# Mutating a minibinder against a Pseudomonas putative quinol monooxygenase

The target is a putative quinol monooxygenase from Pseudomonas: MSKHVIFTLSLKVSPSNLAALLKVVQQLVADTEKEEGSLTYEYFVSDDESTIAIHERYVDSAAADLHLTHTFPPYSESFAKFTETESFFIHGDVSTELKATLKEAKVIYLKPFAGFDRY

The starting minibinder: SMSYKEEYEMYKRWAKQLEEIIKRLEKQGKDEQSENMIIFLTVIKKRLEERAEEAREKMMEEENQ

Predicted complex (target, then binder):
Amino acid sequence: MSKHVIFTLSLKVSPSNLAALLKVVQQLVADTEKEEGSLTYEYFVSDDESTIAIHERYVDSAAADLHLTHTFPPYSESFAKFTETESFFIHGDVSTELKATLKEAKVIYLKPFAGFDRY
Amino acid sequence: SMSYKEEYEMYKRWAKQLEEIIKRLEKQGKDEQSENMIIFLTVIKKRLEERAEEAREKMMEEENQ
């Protein structure tokens, strides 16, 4: 199976904060696109504008860790101000180091079961 | 390309910024969803501190050559 690591997150947002969050996210997406190991980085919003879903795909656990520690930190204030985390799933065969890093976070780890991708 | 000293200073700066955000969230006494954000940022802060220590060690190795 692939070494790819996939994050899926669900965040709550107030609809009144959505426009401000979008400006922040557009810059974060641009920075993330520069990461060679980031294959997918997409944000989705619910029809009632109260939920953000994030889909992320990394070539391996090291690439995922780099995003969390190098690219994301400058955006931490805005995410803390505008959002609250509801769920965090990590799919794939995640390294021991990444699991240890995220041990205290409420992460649900999902291993490959069936299917394919064309990456 | 960033030197080990620049990496060290960058990681330390971000860890400090996260600490300040975490302290504000803790003082506000927010709900359980704020708790998930505090935990997430605490994990990132710890990892940043580890990267800063790694950079410091490499910086010291360069100075001893």

All structures and binding outcomes here are computed predictions, not experimental measurements.

1. The first mutant puts tyrosine in place of both Leu18 and Leu48 of the binder. Leu18 rests on target Ser76, and Leu48 on target Thr69 and Pro73. The modelled interaction gets stronger, and this mutant becomes the template, the best design so far, on which further mutations are made and judged. Both tyrosines hydrogen-bond to target Thr69, Tyr18 to its backbone while also covering Pro73. The binder shifts, losing contacts at Met10 and Trp14 but gaining others at Arg24, Leu25 and Gln33. The hydroxyls may help anchor it, though neither can be credited alone.

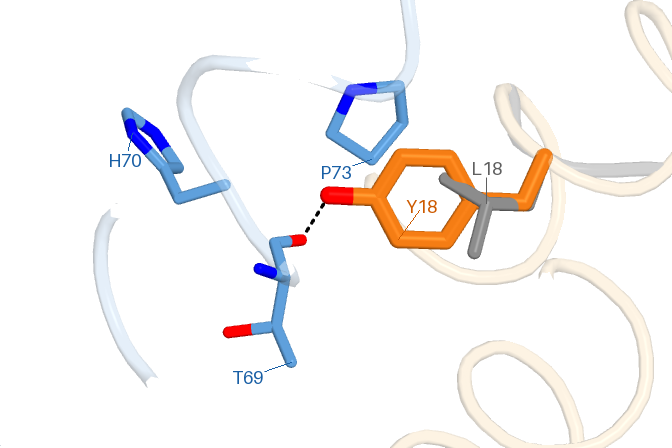
Tyrosine (orange) in place of Leu18 (gray) near target Thr69, His70 and Pro73 (blue), with the old binder overlaid on the new pose. These views use one predicted model apiece and draw its polar contacts as dashes; the discussion ignores those that don't recur across predictions.

2. Arginine goes in place of Ile39, which lies against target Glu104. Predicted affinity is much higher, and the mutation is kept. Arg39 still lies against Glu104, while binder Gln28 gains a hydrogen bond to the backbone of target Glu77 and binder Tyr48 loses its own to Thr69. A positive side chain probably suits the acidic neighbour better than a hydrocarbon does, although no salt bridge appears.

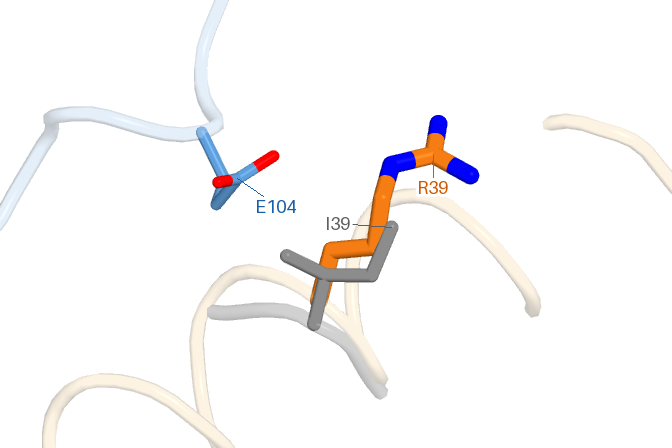
Arginine in place of Ile39, beside target Glu104.

3. Leucine goes in place of both Trp14, which touches target His70, and Ile44, which touches target Thr69 and Thr101. The modelled interaction strengthens, so both leucines join the template. Leu14 keeps the His70 contact, and Leu44 keeps only Thr69. The contacts do not explain the gain.

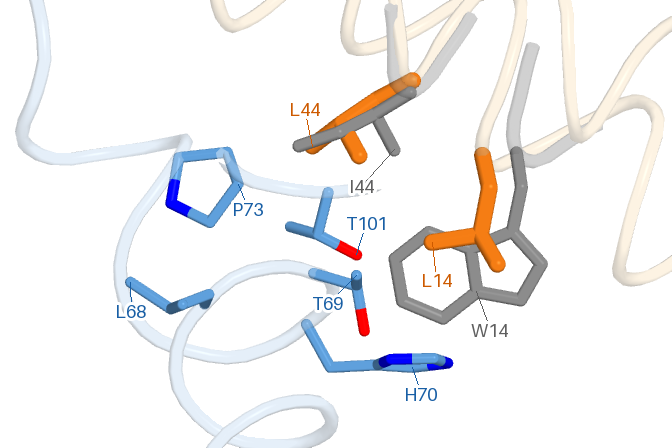
Leucines in place of Trp14 and Ile44, near target Thr69, His70 and Thr101.

4. This mutant has methionine in place of Leu25, alanine in place of Gln33, tyrosine in place of Met37 and glutamate in place of Arg51. On the target, Leu25 touches Glu77, Gln33 hydrogen-bonds to Thr83 and Thr85, Met37 meets Phe72 and Ser76, and Arg51 forms a salt bridge with Glu97. Predicted affinity is much lower, and the template stands. The mutant has no reliable placement. Repulsion between binder Glu51 and target Glu97 is one possible cause.

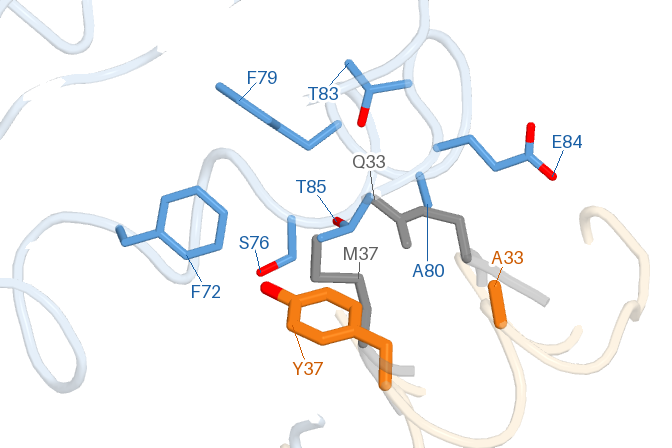
Tyrosine in place of Met37 and alanine in place of Gln33, overlaid on the template pose near target Phe72, Ser76 and Thr83.

5. Leucine goes in place of Tyr18, tyrosine in place of both Ile21 and Arg24, and glutamine in place of Val43. Tyr18 bonds to target Thr69 and shares Pro73 with Ile21; Arg24 pairs with target Glu77, and Val43 touches target Lys103 and Glu104. The modelled interaction gets far weaker. The pose is uncertain, perhaps because a hydrogen bond and a salt bridge go together.

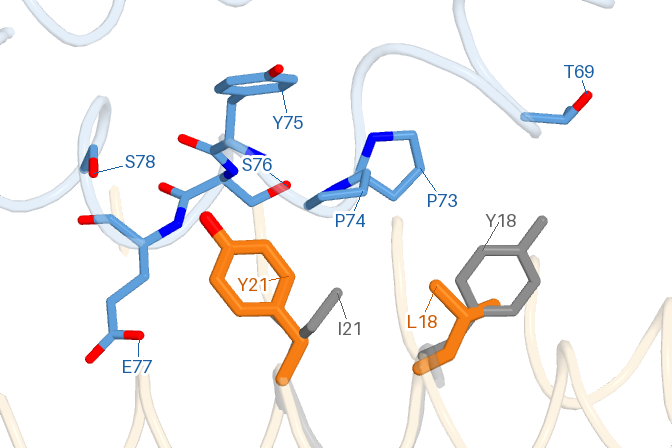
Tyrosine in place of Ile21 and leucine in place of Tyr18, overlaid on the template pose near target Thr69 and Pro73.

6. The mutations are arginine in place of Gln33 and Glu61, tryptophan in place of Arg39, and alanine in place of Tyr48. Gln33 bonds to target Thr83 and Thr85, Arg39 meets target Glu104, Tyr48 grazes target Thr69 and His70, and Glu61 has no consistent partner. Predicted affinity drops sharply. No dependable pose emerges, and the changes at 33 and 39, which had the firmer contacts, are the likelier causes.

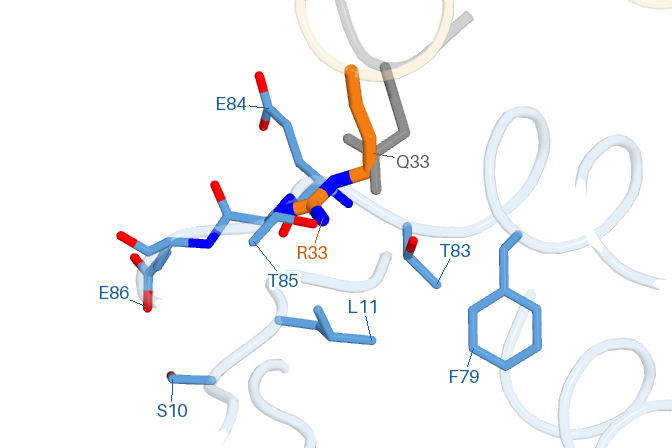
Arginine in place of Gln33, overlaid on the template pose near target Thr83, Glu84 and Thr85.

7. Glutamine goes in place of Arg39, next to target Glu104, and tyrosine in place of Phe40, which sits among target Leu68, Phe72 and Leu102. The modelled interaction is weaker. Gln39 still meets Glu104, while Tyr40 keeps Phe72 and hydrogen-bonds to the Leu68 backbone but loses Leu102. The cost may be the missing charge, a hydroxyl in a hydrophobic patch, or both.

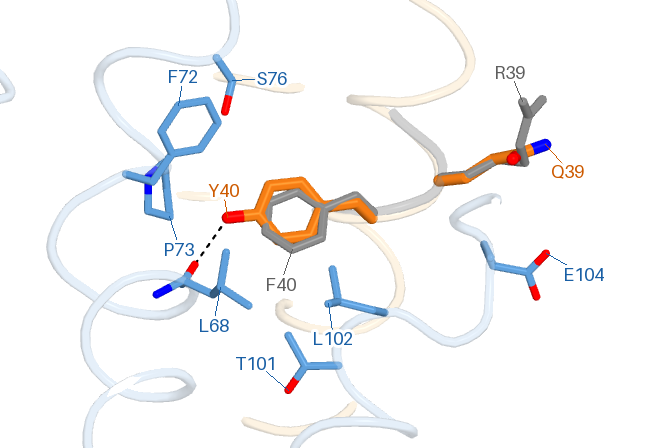
Tyrosine in place of Phe40 and glutamine in place of Arg39, near target Leu68, Phe72 and Glu104.

8. This mutant carries glutamate in place of Arg24, the salt-bridge partner of target Glu77, and serine in place of Gln33, which bonds to target Thr83 and Thr85. The result is much lower predicted affinity. The binder cannot be placed with confidence; plausibly its glutamate repels Glu77, and serine may be too short to reach.

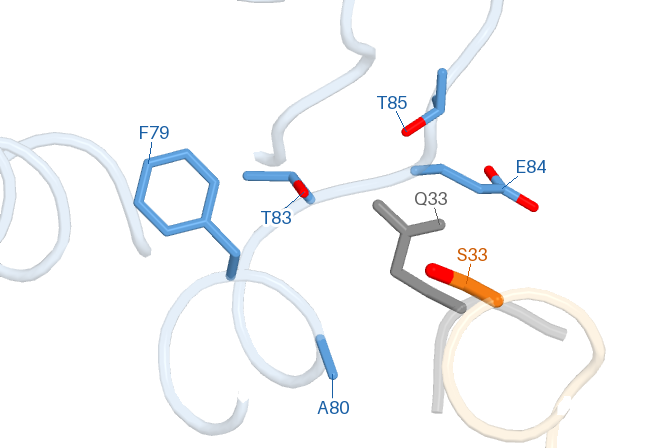
Serine in place of Gln33, overlaid on the template pose near target Ala80, Thr83 and Thr85.

9. Methionine goes in place of Tyr18, alanine in place of Ser34, glycine in place of Leu41 and tryptophan in place of Tyr48. Tyr18 bonds to target Thr69 and, like Leu41, touches target Pro73; Ser34 skims target Ala80, and Tyr48 skims target Thr69 and His70. The modelled interaction weakens greatly. Trp48 now presses on Thr69 and His70, and Ala34 changes little, but Met18 keeps only Pro73 and Gly41 loses contact. Those losses, with glycine's tendency to destabilize helices, probably outweigh the added packing.

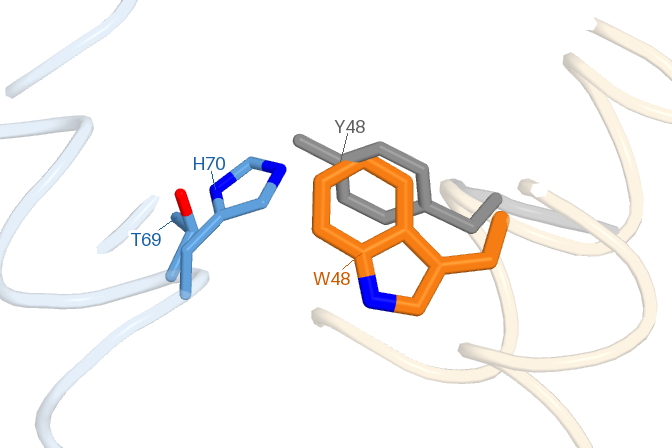
Tryptophan in place of Tyr48, beside target Thr69 and His70.

10. Here glutamate is in place of Gln33, which bonds to target Thr83 and Thr85, and asparagine in place of Arg39, the neighbour of target Glu104. Predicted affinity is lower. Glu33 bonds to Thr85 and touches target Ala80 and Glu84 but loses Thr83, while Asn39 stays on Glu104. Both mutations make the binder more negative beside a target glutamate, which may explain the decline.

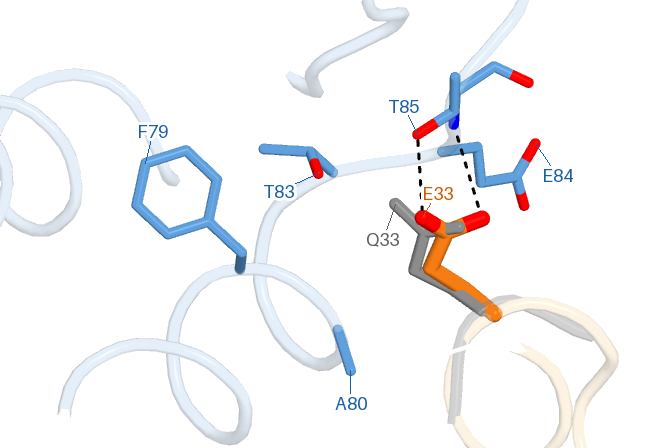
Glutamate in place of Gln33, near target Ala80, Glu84 and Thr85.

11. The only mutation is glutamate in place of Arg24, which lies along target Glu77 and pairs with its charge. The modelled interaction gets much weaker, with no trustworthy pose. This reversal is thus enough for a large loss without the serine of mutant 8, most likely because attraction turns into repulsion.

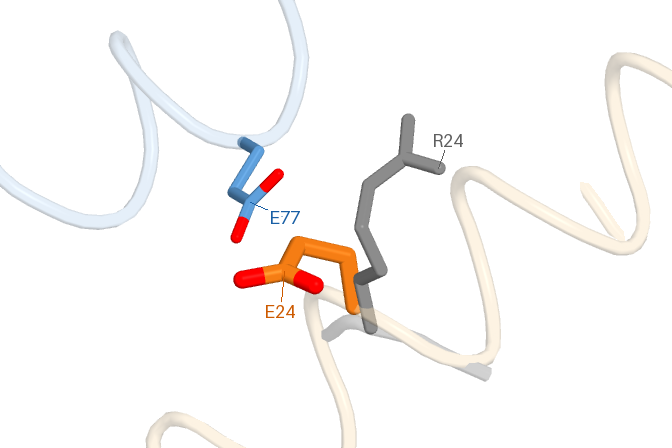
Glutamate in place of Arg24, overlaid on the template pose beside target Glu77.

12. Phenylalanine goes in place of Tyr18, leucine in place of Arg24, tyrosine in place of Glu32 and lysine in place of Arg39. Their respective target partners are Thr69 with Pro73, Glu77, Lys106 (only faintly) and Glu104. Predicted affinity falls steeply, and the placement is unresolved. Phenylalanine lacks the hydroxyl for Thr69 and leucine the charge for Glu77, so either could contribute.

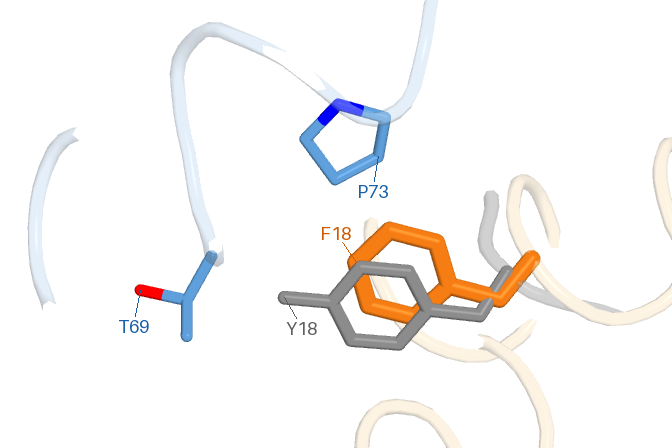
Phenylalanine in place of Tyr18, near target Thr69 and Pro73.

13. This mutant has serine in place of Leu25, asparagine in place of Asp31, tryptophan in place of Phe40 and leucine in place of Arg47. On the target, Leu25 touches Glu77, Asp31 brushes Ala80 from the binder's loop, Phe40 covers the hydrophobic patch, and Arg47 bonds to Glu97 and Thr101. The modelled interaction is far weaker. Without a reliable pose, crowding by tryptophan and loss of the Glu97 salt bridge remain guesses.

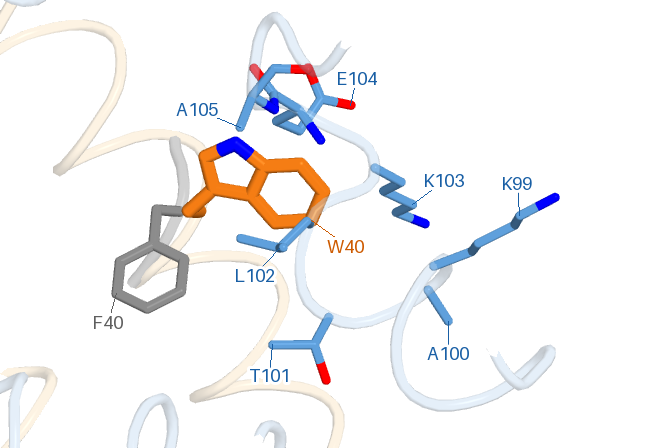
Tryptophan in place of Phe40, overlaid on the template pose near target Thr101, Leu102 and Glu104.

14. Methionine goes in place of Ile21, which rests on target Pro73, and tyrosine in place of Arg24, the partner of target Glu77. Predicted affinity is far lower, and the binder finds no settled position. Every mutant lacking Arg24 so far behaves this way, which points to the salt bridge, though methionine may contribute.

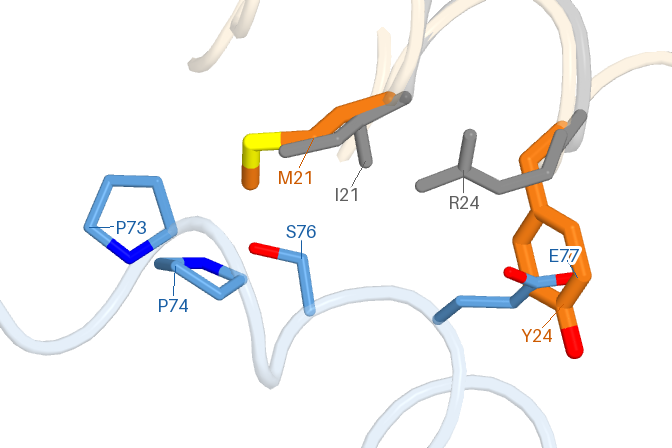
Methionine in place of Ile21 and tyrosine in place of Arg24, overlaid on the template pose near target Pro73 and Glu77.

15. The mutations are methionine in place of Leu14, alanine in place of Gln28, phenylalanine in place of Glu32 and glutamate in place of Arg47. The first three touch target His70, Lys81 and, lightly, Lys106, while Arg47 bonds to target Glu97 and Thr101. A much weaker modelled interaction follows, with no clear pose. Setting a negative charge opposite Glu97 is a plausible cause, but it is not tested alone.

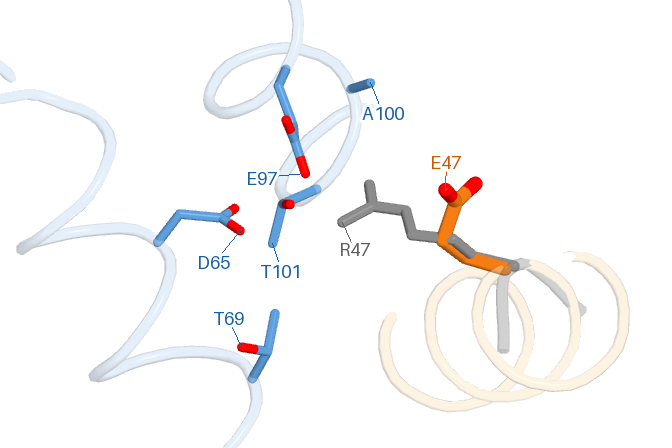
Glutamate in place of Arg47, overlaid on the template pose near target Asp65, Glu97 and Thr101.

16. Serine goes in place of Gln28, which leans on target Lys81. Predicted affinity is essentially unchanged, and the template keeps its glutamine. The shorter serine makes no lasting contact, suggesting that touching Lys81 contributes little.

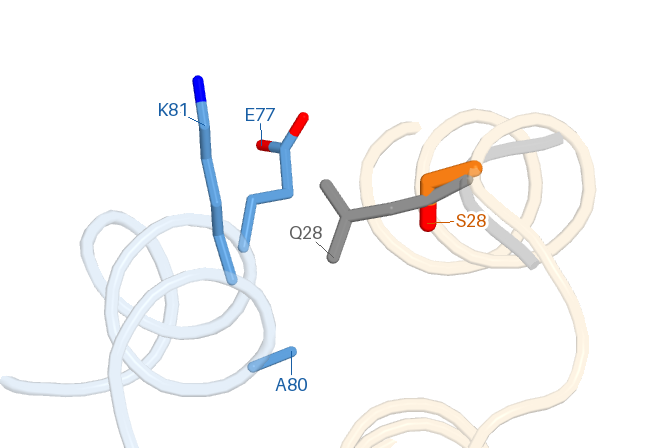
Serine in place of Gln28, near target Glu77, Ala80 and Lys81.

17. Tryptophan goes in place of Gln33, which nestles against target Ala80, Thr83 and Glu84 and hydrogen-bonds to Thr83 and Thr85. The modelled interaction becomes much weaker. No pose is convincing, probably because the large, rigid ring fits poorly where a slender polar chain sits.

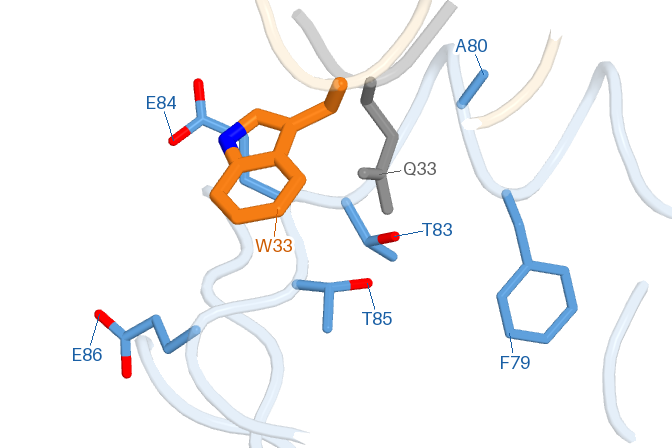
Tryptophan in place of Gln33, overlaid on the template pose near target Ala80, Thr83 and Glu84.

18. Phenylalanine goes in place of Leu25, which lies against target Glu77. Predicted affinity is much lower, and the binder's position is uncertain. Both side chains are hydrophobic, so the ring's size or shape is the likely difficulty.

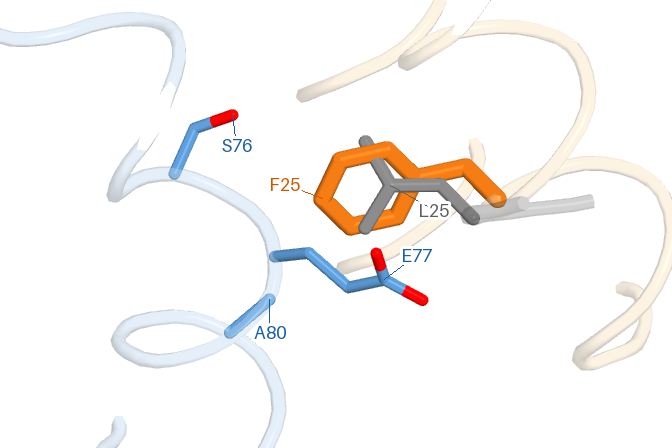
Phenylalanine in place of Leu25, overlaid on the template pose near target Ser76, Glu77 and Ala80.

19. This mutant has glutamate in place of Gln17 and Asn36, methionine in place of Glu35, and asparagine in place of Val43. Only Val43 consistently touches the target, at Lys103 and Glu104. The modelled interaction gets stronger, and all four mutations are kept. Asn43 hydrogen-bonds to the backbone of target Ala100 and Thr101 and still meets Lys103; the other three have no steady partner. Binder Leu44 and Arg47 gain packing on Thr101 and Ala100, respectively, while Gln33 loses its hydrogen bonds and Phe40 loses target Phe72. An amide can pair with backbone as valine's side chain cannot, making Asn43 the likeliest contributor, though its effect is not isolated.

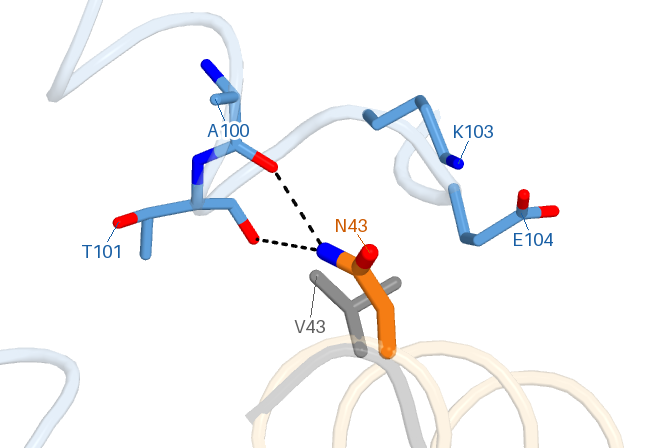
Asparagine in place of Val43, near target Ala100, Thr101 and Lys103.

Mutant 19 is the best design overall, with predicted affinity far higher than at the start. It carries Leu14, Glu17, Tyr18, Met35, Glu36, Arg39, Asn43, Leu44 and Tyr48.

Its sequence: SMSYKEEYEMYKRLAKEYEEIIKRLEKQGKDEQSMEMIRFLTNLKKRYEERAEEAREKMMEEENQ

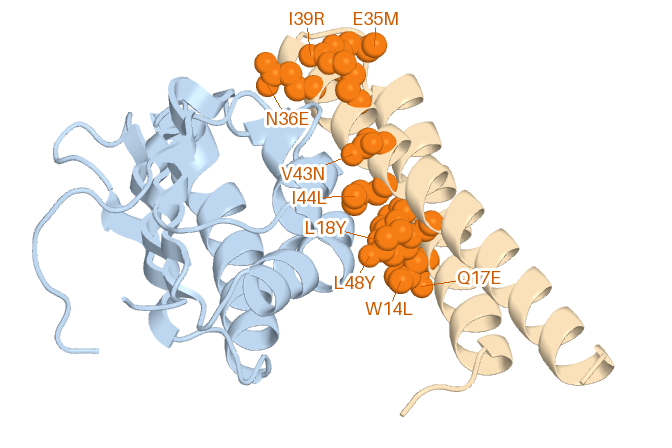
The final complex, with the target pale blue, the binder pale orange and side chains that differ from the start as orange spheres.

The predictions favor a binder that meets this target's glutamates with arginines: Arg24 at Glu77, Arg39 at Glu104, and Arg47 and Arg51 at Glu97. Single mutations support the first two, whereas the others change only in groups. They also favor a hydrophobic centre, with binder Ile21 and Leu41 on target Pro73, Met37 on target Phe72, and Phe40 on target Leu68 and Leu102. Side chains that hydrogen-bond to the target's backbone, tyrosine at 18 and asparagine at 43, accompany gains. Binder position 33 does best with glutamine among the residues tried, while 28 tolerates serine.

The clearest things to avoid in the binder are a negative charge at 24 and bulky rings at 25 or 33. With less certainty, the predictions also disfavor acids at 47 or 51, glycine at 41, larger or more polar rings at 40, and losing the hydroxyl at 18.